The starting design was a 67-residue minibinder modelled against dTDP-glucose 4,6-dehydratase from the Terrabacteria group. All structures and binding effects described here were inferred by computation, and none was observed in an experiment.

Target sequence: MRSFGVRATISNCSNNYGPYQHVEKFIPRQITNLIDGVRPRLYGAGHQIRDWIHVADHNRAVWDILDRGRIGQTYLIGADGELDNRTVVELLLAEFGRDPGDFDHVTDRPGHDQRYAIDATLLRTELGWRPHYGDFRAGLAATVAWYRDNEAWWRPQKEHTERAYAAAGEKVL

Starting binder sequence: MRIIFVPREEVEEVKAELEASGNKAAASVLQALRYPRDRLERKLSALDSDYDPETGEEVAVLVREER

Here is the predicted structure of the unmutated complex.
């Protein structure tokens, strides 16, 4: 990868949320469950922390880097959206007017319980990038609205997605 | 998610290096100059963003104009 760094520019981004995220992913899965009147499913105790960034903010950073990024540089993309999965579920429940405890704990997925801290200082200072959805609650509300308005896009995949989780051995704890 | 922004003349070399390394990103090359912006944004929004710096599994390649 060093030859890439000499003649290329690189970006590393934290976890995206927003439009066009597949319904198998954590946030869209819970949103589409809630639209269907199904309780959100929280993996394990829900203490996993991710830095969530809205796709529109990520994509603007990509354009800024494409147009003005320095050759040989790496730009980190993040929006200070560090939240644990339990808090995300509680915020989604609030968006739907539901009790914050109205979810199921399910079998944890194998994977890292590592926190990802993204320092976007270089992106902000060199390229003038700023998140539009720096307030996660606002970005989450916009995302819920998108899935409500775009059922035709995700509905065909929802049943298959939920069967795949069941076939993989997901259990309510 | 990792994105590699390469000059047009470097695209084939970068693709060959990614393929030789077994990196899945060689199949996910996006060319900004060939897509209207709103189509590219949809493709970017749909990329898998479960980035793990230890494994580095999701890499996309974008082509940029030489400056």
């Amino acid at each position: 990868m060093r030859s890439f760094g000499v003649r290329a520019t690189i970006s590393n981004c934290s976890n995206n949320y927003g439009p066009y995220q597949h319904v198998e992913k954590f946030i869209p899965r819970q949103i589409t469950n809630l639209i269907d009147g199904v309780r959100p499913r929280l993996y394990g105790a829900g203490h996993q922390i991710r830095d969530w960034i809205h796709v529109a903010d990520h994509n603007r950073a990509v354009w800024d880097i494409l147009d003005r990024g320095r050759i040989g540089q790496t730009y980190l993309i993040g929006a200070d959206g560090e939240l644990d999965n339990r808090t995300v579920v509680e915020l989604l429940l609030a968006e739907f007017g539901r009790d914050p405890g109205d979810f199921d704990h399910v079998t944890d997925r194998p994977g890292h319980d590592q926190r990802y801290a993204i320092d976007a200082t270089l992106l902000r200072t060199e390229l003038g990038w700023r998140p539009h959805y720096g307030d996660f609650r606002a970005g989450l509300a916009a995302t819920v609205a998108w899935y409500r308005d775009n059922e035709a896009w995700w509905r065909p995949q929802k049943e298959h997605t939920e069967r795949a989780y069941a076939a993989a051995g997901e259990k309510v704890l | 998610m990792r994105i590699i922004f390469v000059p047009r003349e470097e695209v084939e070399e970068v693709k060959a290096e990614l393929e030789a390394s077994g990196n899945k990103a060689a199949a996910s090359v996006l060319q900004a100059l060939r897509y209207p912006r709103d189509r590219l944004e949809r493709k970017l929004s749909a990329l898998d963003s479960d980035y793990d710096p230890e494994t580095g599994e999701e890499v996309a390649v974008l082509v940029r104009e030489e400056r």

The binder's first strand lay alongside a target strand, with M1, I3 and F5 forming backbone hydrogen bonds to target C13, S11 and T9, respectively. F5 also reached a hydrophobic patch formed by target V62, I65 and L66. The binder's first helix rested against target F4 and R7, while its second helix met the target helix bearing N59 and W63. In the loop that followed, binder D48 and D50 formed salt bridges with target K25. Every substitution below was made in the binder.

## Variant 1: E41D

Predicted binding was stronger with E41D than with the starting design. In the binder's second helix, E41 had packed against target N59 and made hydrogen bonds to that residue, through its own backbone, and to target W63. D41 kept both bonds, although the packing was no longer evident.

Aspartate carries the same charge on a shorter, less flexible side chain, so it may have reached W63 at a smaller cost in conformational freedom. No new contact accounted for the gain. This variant became the current lead.

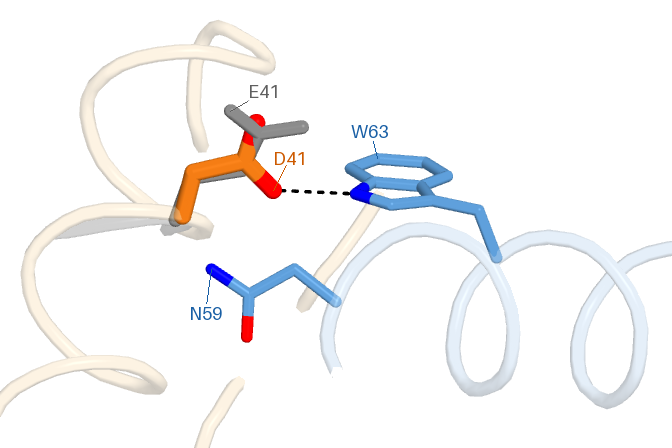
E41D beside target N59 and W63, with the old side chain in gray, the new one in orange and target residues in blue. Each close-up shows one of several predicted models, with close polar atoms joined by dashes; the description keeps to bonds found in a majority of the models.

## Variant 2: E10F, E13Q and S49G

The combination of E10F, E13Q and S49G ranked lower than the current lead. In the binder's first helix, F10 packed on target R7 in place of a salt bridge, and Q13 lost the salt bridge that E13 had made with target R2. Loop residue S49 had packed against target N15 and N16 and hydrogen-bonded to the N16 backbone, whereas G49 only grazed target S14.

Polar contacts had thus disappeared at separate sites, and the decline could not be assigned to any single substitution. None was kept.

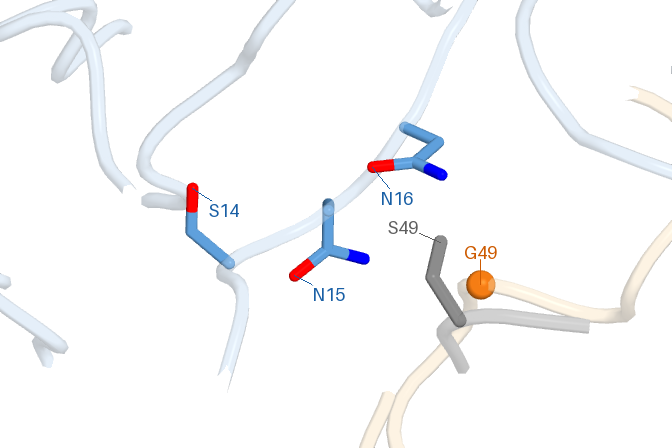
The S49G substitution with target S14, N15 and N16.

## Variant 3: E10Q

E10Q left predicted affinity essentially unchanged. The salt bridge from binder E10 to target R7 gave way to hydrogen bonds between Q10 and the backbone of target G5 and R7. Glutamine is close to glutamate in size and remains polar, which suggested that a neutral hydrogen-bonding group could stand in for the charge. The current lead retained E10.

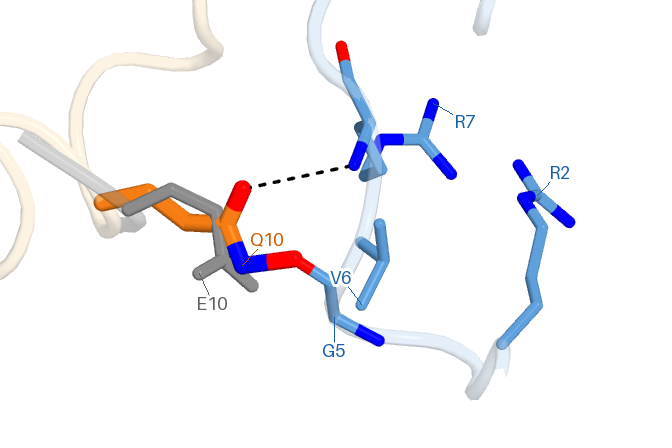
E10Q with target R2, G5, V6 and R7.

## Variant 4: P7D

With P7D, the design ranked level with the current lead. Binder P7, in the loop after the first strand, had only brushed target R7, and D7 found no stable partner despite its complementary charge.

Elsewhere, binder E10 and R64 gained hydrogen bonds to the backbone of target R7, and binder E13 packed on target V6. R64 also lost its bond to the backbone of target G69. These shifts brought no net advantage, and proline stayed.

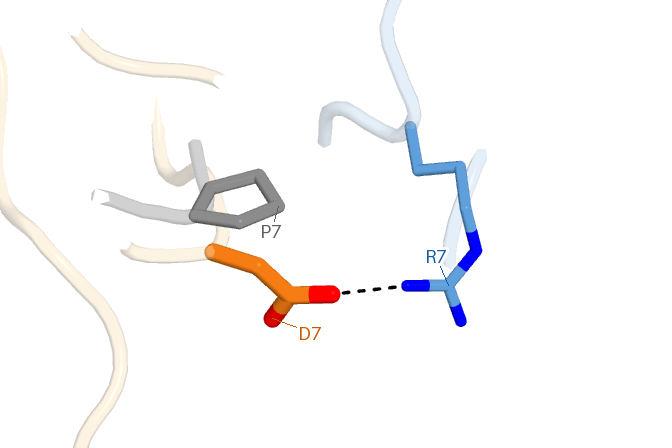
P7D shown with target R7.

## Variant 5: L33G

The modelled interface neither improved nor deteriorated appreciably with L33G. Neither leucine nor glycine at this binder loop position made a lasting contact with the target, which probably explained the tolerance. Binder I3 lost its packing on target V62 without an evident penalty. The substitution was not carried forward.

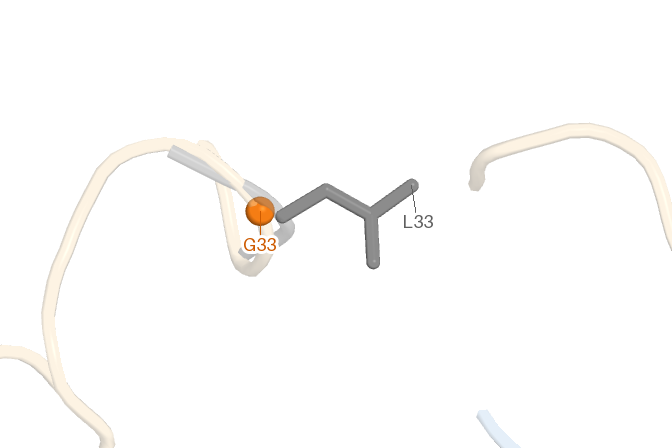
The L33G site, with no target residue near enough to be drawn.

## Variant 6: A32M

A32M came out about even with the current lead in the prediction. Binder loop residue A32 had packed on target L66, but the longer methionine made no steady target contact. Binder M1 gained packing on target C13, while hydrogen bonds from binder R2 to target N12 and from binder R64 to the target G69 backbone were lost. The added hydrophobic bulk apparently found no useful surface to cover, and alanine was retained.

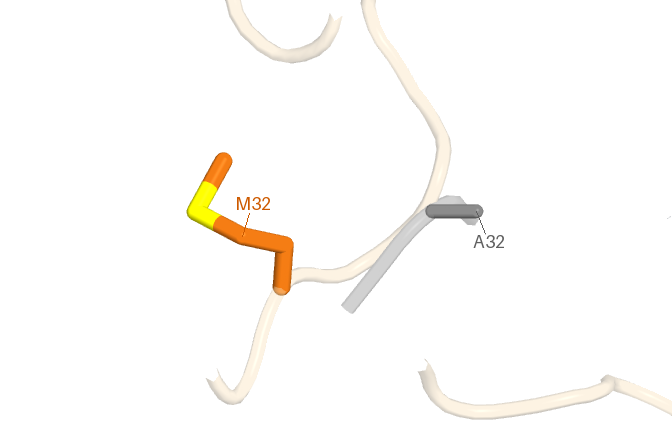
A32M with the old binder superimposed on the new pose and no target residue close enough to draw.

## Variant 7: E13Q

On its own, E13Q made little difference to predicted binding. It removed the salt bridge between the binder's first helix and target R2, leaving Q13 without a regular partner. The hydrogen bond from binder R2 to target N12 also disappeared.

Exposed salt bridges often contribute little because water competes for both charges, and this one seemed dispensable. E13Q alone therefore did not reproduce the decline of variant 2. The current lead was unchanged.

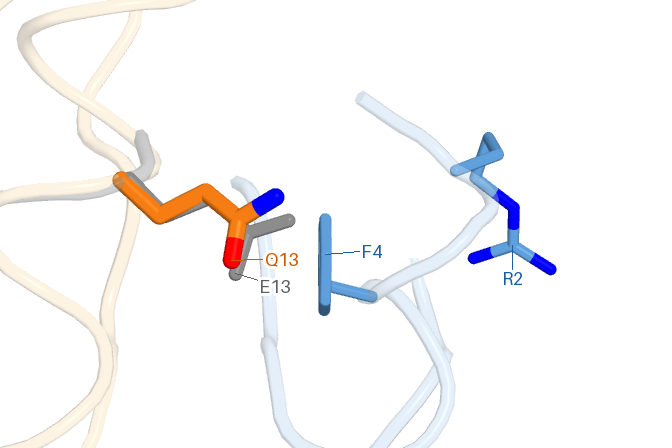
E13Q with target R2 and F4.

## Variant 8: L18V

The ranking held roughly steady after L18V. In the current lead, L18 of the binder's first helix made only glancing contact with target F4, and the shorter valine did not maintain it. So marginal a contact probably had little to contribute. Leucine remained in place.

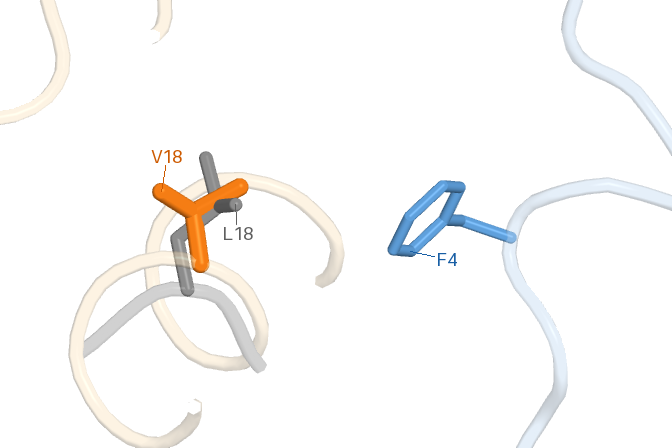
L18V shown with target F4.

## Variant 9: D50L

D50L ranked far lower than the current lead, and the complex could no longer be modelled with confidence. Binder loop residue D50 had formed a hydrogen bond with target N15 and a salt bridge with target K25.

Leucine has a similar branched shape but can make neither interaction. The likely problem was a nonpolar group at a site suited to a carboxylate, although the uncertain pose left the new contacts unknown. D50 was kept.

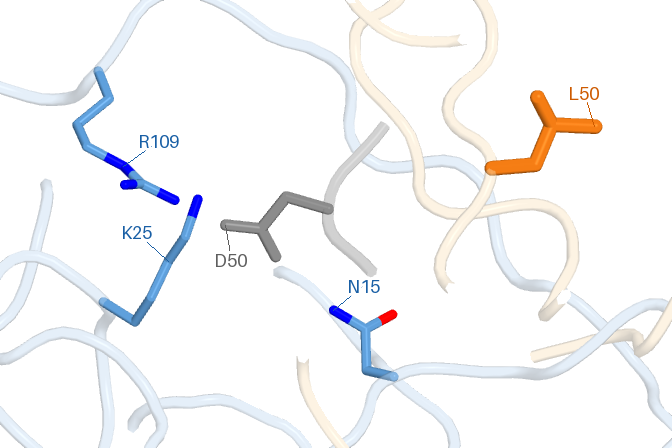
The D50L variant superimposed on the earlier design's pose, with target N15, K25 and R109.

## Variant 10: E10W

Predicted affinity was lower with E10W. The tryptophan packed on target F4 and R7 in place of the salt bridge to R7. At the same time, binder R2 lost its hydrogen bond to target N12, binder V6 its packing on target A8, and binder R64 its packing on target L66.

Since E10Q had been tolerated, loss of charge alone was an unlikely explanation. More plausibly, the large ring disturbed the neighbouring fit, a reading also compatible with the presence of F10 in variant 2. The substitution was discarded.

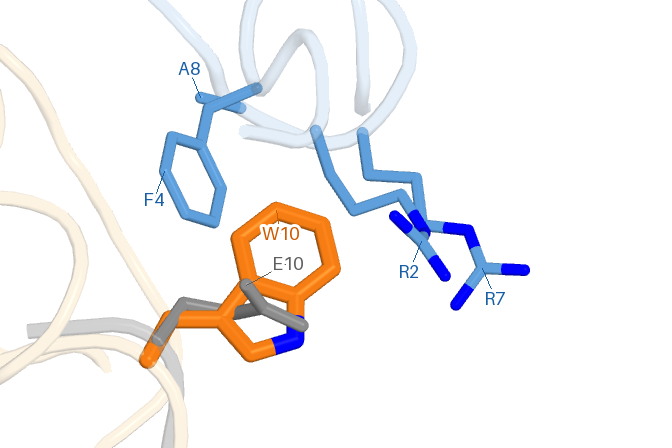
E10W with target R2, F4, R7 and A8.

## Variant 11: R2E

Reversing a charge with R2E left the design ranked much as before. In the binder's first strand, R2 had packed on target I10 and hydrogen-bonded to target N12. E2 packed on both and formed a salt bridge with the target's own R2, while binder M1 gained packing on target C13.

One polar interaction had apparently been traded for another of similar value. The current lead kept its arginine.

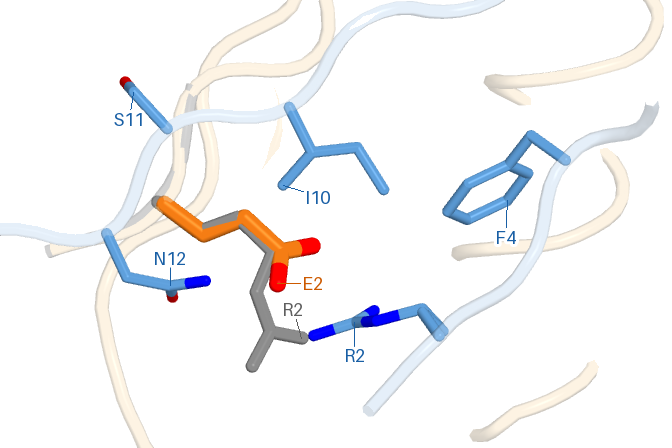
Binder substitution R2E with target R2, F4, I10, S11 and N12.

## Variant 12: F5Y, N23E and L40I

The modelled interface improved when F5Y, N23E and L40I were introduced together. In the binder's first strand, Y5 preserved the backbone hydrogen bond to target T9 and the packing on target T9, I10, V62, I65 and L66. It also packed against target S11 and formed a hydrogen bond with it.

Binder loop position 23 made no persistent target contact before or after, and I40 in the second helix packed on target W63 as L40 had. Hydrogen bonds from binder R2 to target N12 and from binder R64 to the target G69 backbone were lost.

Tyrosine offered a plausible explanation, since its ring could cover the hydrophobic patch while its hydroxyl engaged a serine. None of the substitutions was tested alone, however, so the gain belonged to the set. All three entered the current lead.

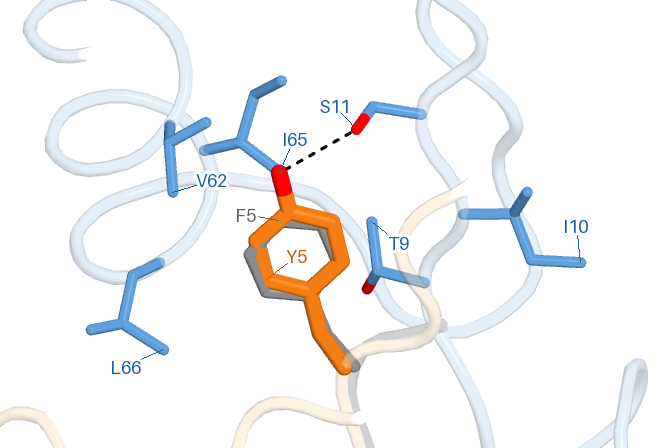
F5Y with target T9, I10, S11, V62, I65 and L66.

## Variant 13: E10Q

In the updated lead, E10Q again had no appreciable effect on predicted binding. Binder Q10 still packed against target R7 but could not form the salt bridge, which binder E13 made instead. The neighbouring glutamate may have compensated for the missing charge. E10 was retained.

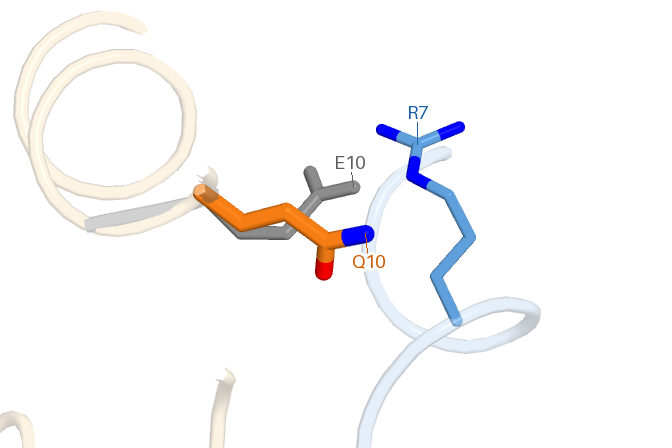
E10Q beside target R7.

## Variant 14: P7D, E10Q and E13A

Together, P7D, E10Q and E13A ranked about the same as the current lead. Binder D7 touched target R7 as lightly as proline had, and Q10 packed on target V6 and R7 without a salt bridge. Position 13 had no steady contact as either glutamate or alanine. Elsewhere, binder R67 lost its salt bridge with target D67.

With neither position 10 nor position 13 able to pair with the charge of target R7, compensation by E13 appeared unnecessary. These substitutions were not adopted.

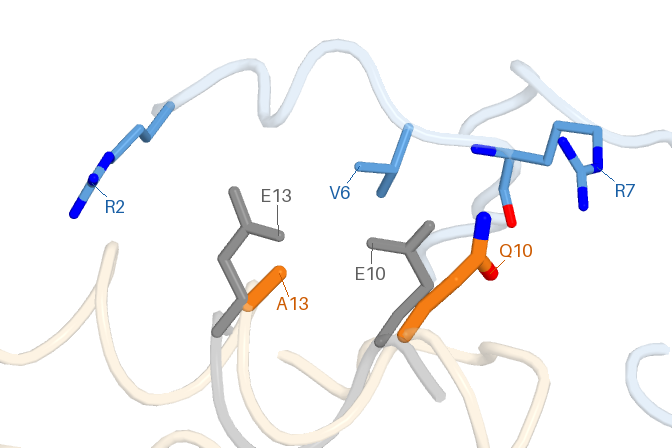
E10Q and E13A with target R2, V6 and R7.

## Variant 15: S49Q

S49Q came out behind in the prediction. Binder S49 had nestled against target N15 and N16 and hydrogen-bonded to the N16 backbone. Q49 still packed on N16 and hydrogen-bonded to it, but lost the backbone bond and the contact with N15. Nearby, binder S45 stopped packing on target Y20, and the backbone of binder L47 lost its hydrogen bond to target Q21.

The longer side chain probably kept the loop from seating closely. Glycine in variant 2 had forfeited the same serine contacts, consistent with a preference for a small polar side chain. Serine stayed.

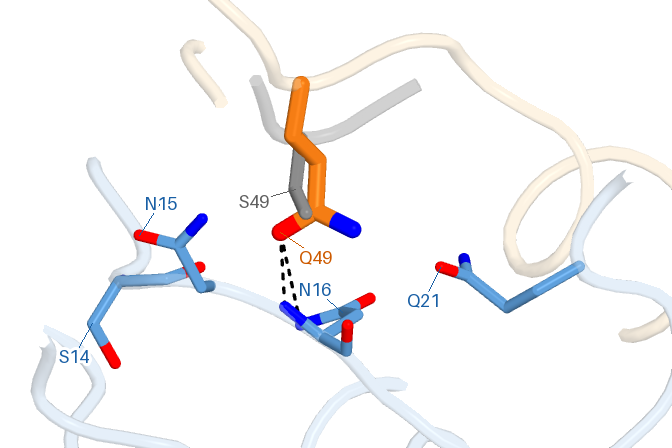
S49Q with target S14, N15, N16 and Q21.

## Variant 16: L44Y

Predicted binding was much weaker with L44Y. In the binder's second helix, L44 had packed against target N59 and V62, whereas Y44 touched only V62. Binder D41 lost its hydrogen bond to target W63, and binder M1 and S45 lost their packing on target H58 and V55, respectively.

These losses suggested that the rigid ring was too large for the space between the helices and displaced its neighbours. Leucine was retained.

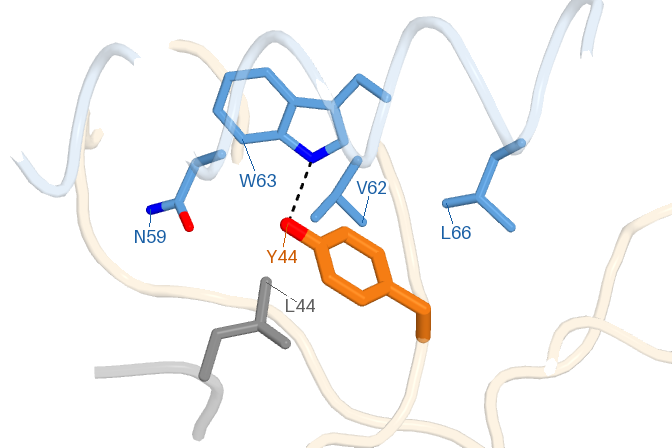
L44Y with the old binder superimposed on the new pose, showing target N59, V62, W63 and L66.

## The final design and the target's preferences

The best design was variant 12, which carried F5Y, N23E, L40I and E41D. It ranked far higher than the starting design, and its interface was predicted with confidence.

Final binder sequence: MRIIYVPREEVEEVKAELEASGEKAAASVLQALRYPRDRIDRKLSALDSDYDPETGEEVAVLVREER

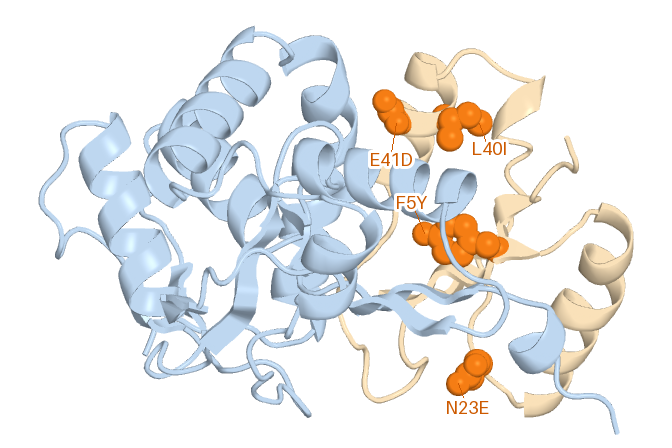
The whole final complex, with the target in pale blue, the binder in pale orange and side chains that differ from the start as orange spheres.

The predictions favored a binder that paired its first strand with target T9 to C13 and placed an aromatic ring at position 5 against target V62, I65 and L66. Tyrosine there also bonded to target S11, although its benefit was seen only together with N23E and L40I. Along the second helix, the preferred arrangement was an aliphatic residue at position 40 against target W63, a short aspartate at 41 bonding to target N59 and W63, and leucine at 44 against target N59 and V62. The following loop was best served by serine at 49 beside target N15 and N16, and aspartate at 50 engaging target N15 and K25.

The changes to avoid, according to the predictions, were above all a bulky aromatic at binder position 44 and a hydrophobic replacement at 50, followed by a longer side chain at 49 or a large ring at 10. Position 10 accepted either glutamate or glutamine, and the substitutions tried singly at 2, 7, 13, 18, 32 and 33 made little difference. Predicted binding appeared to depend more on the close fit of the second helix and its loop than on salt bridges to target R2 and R7.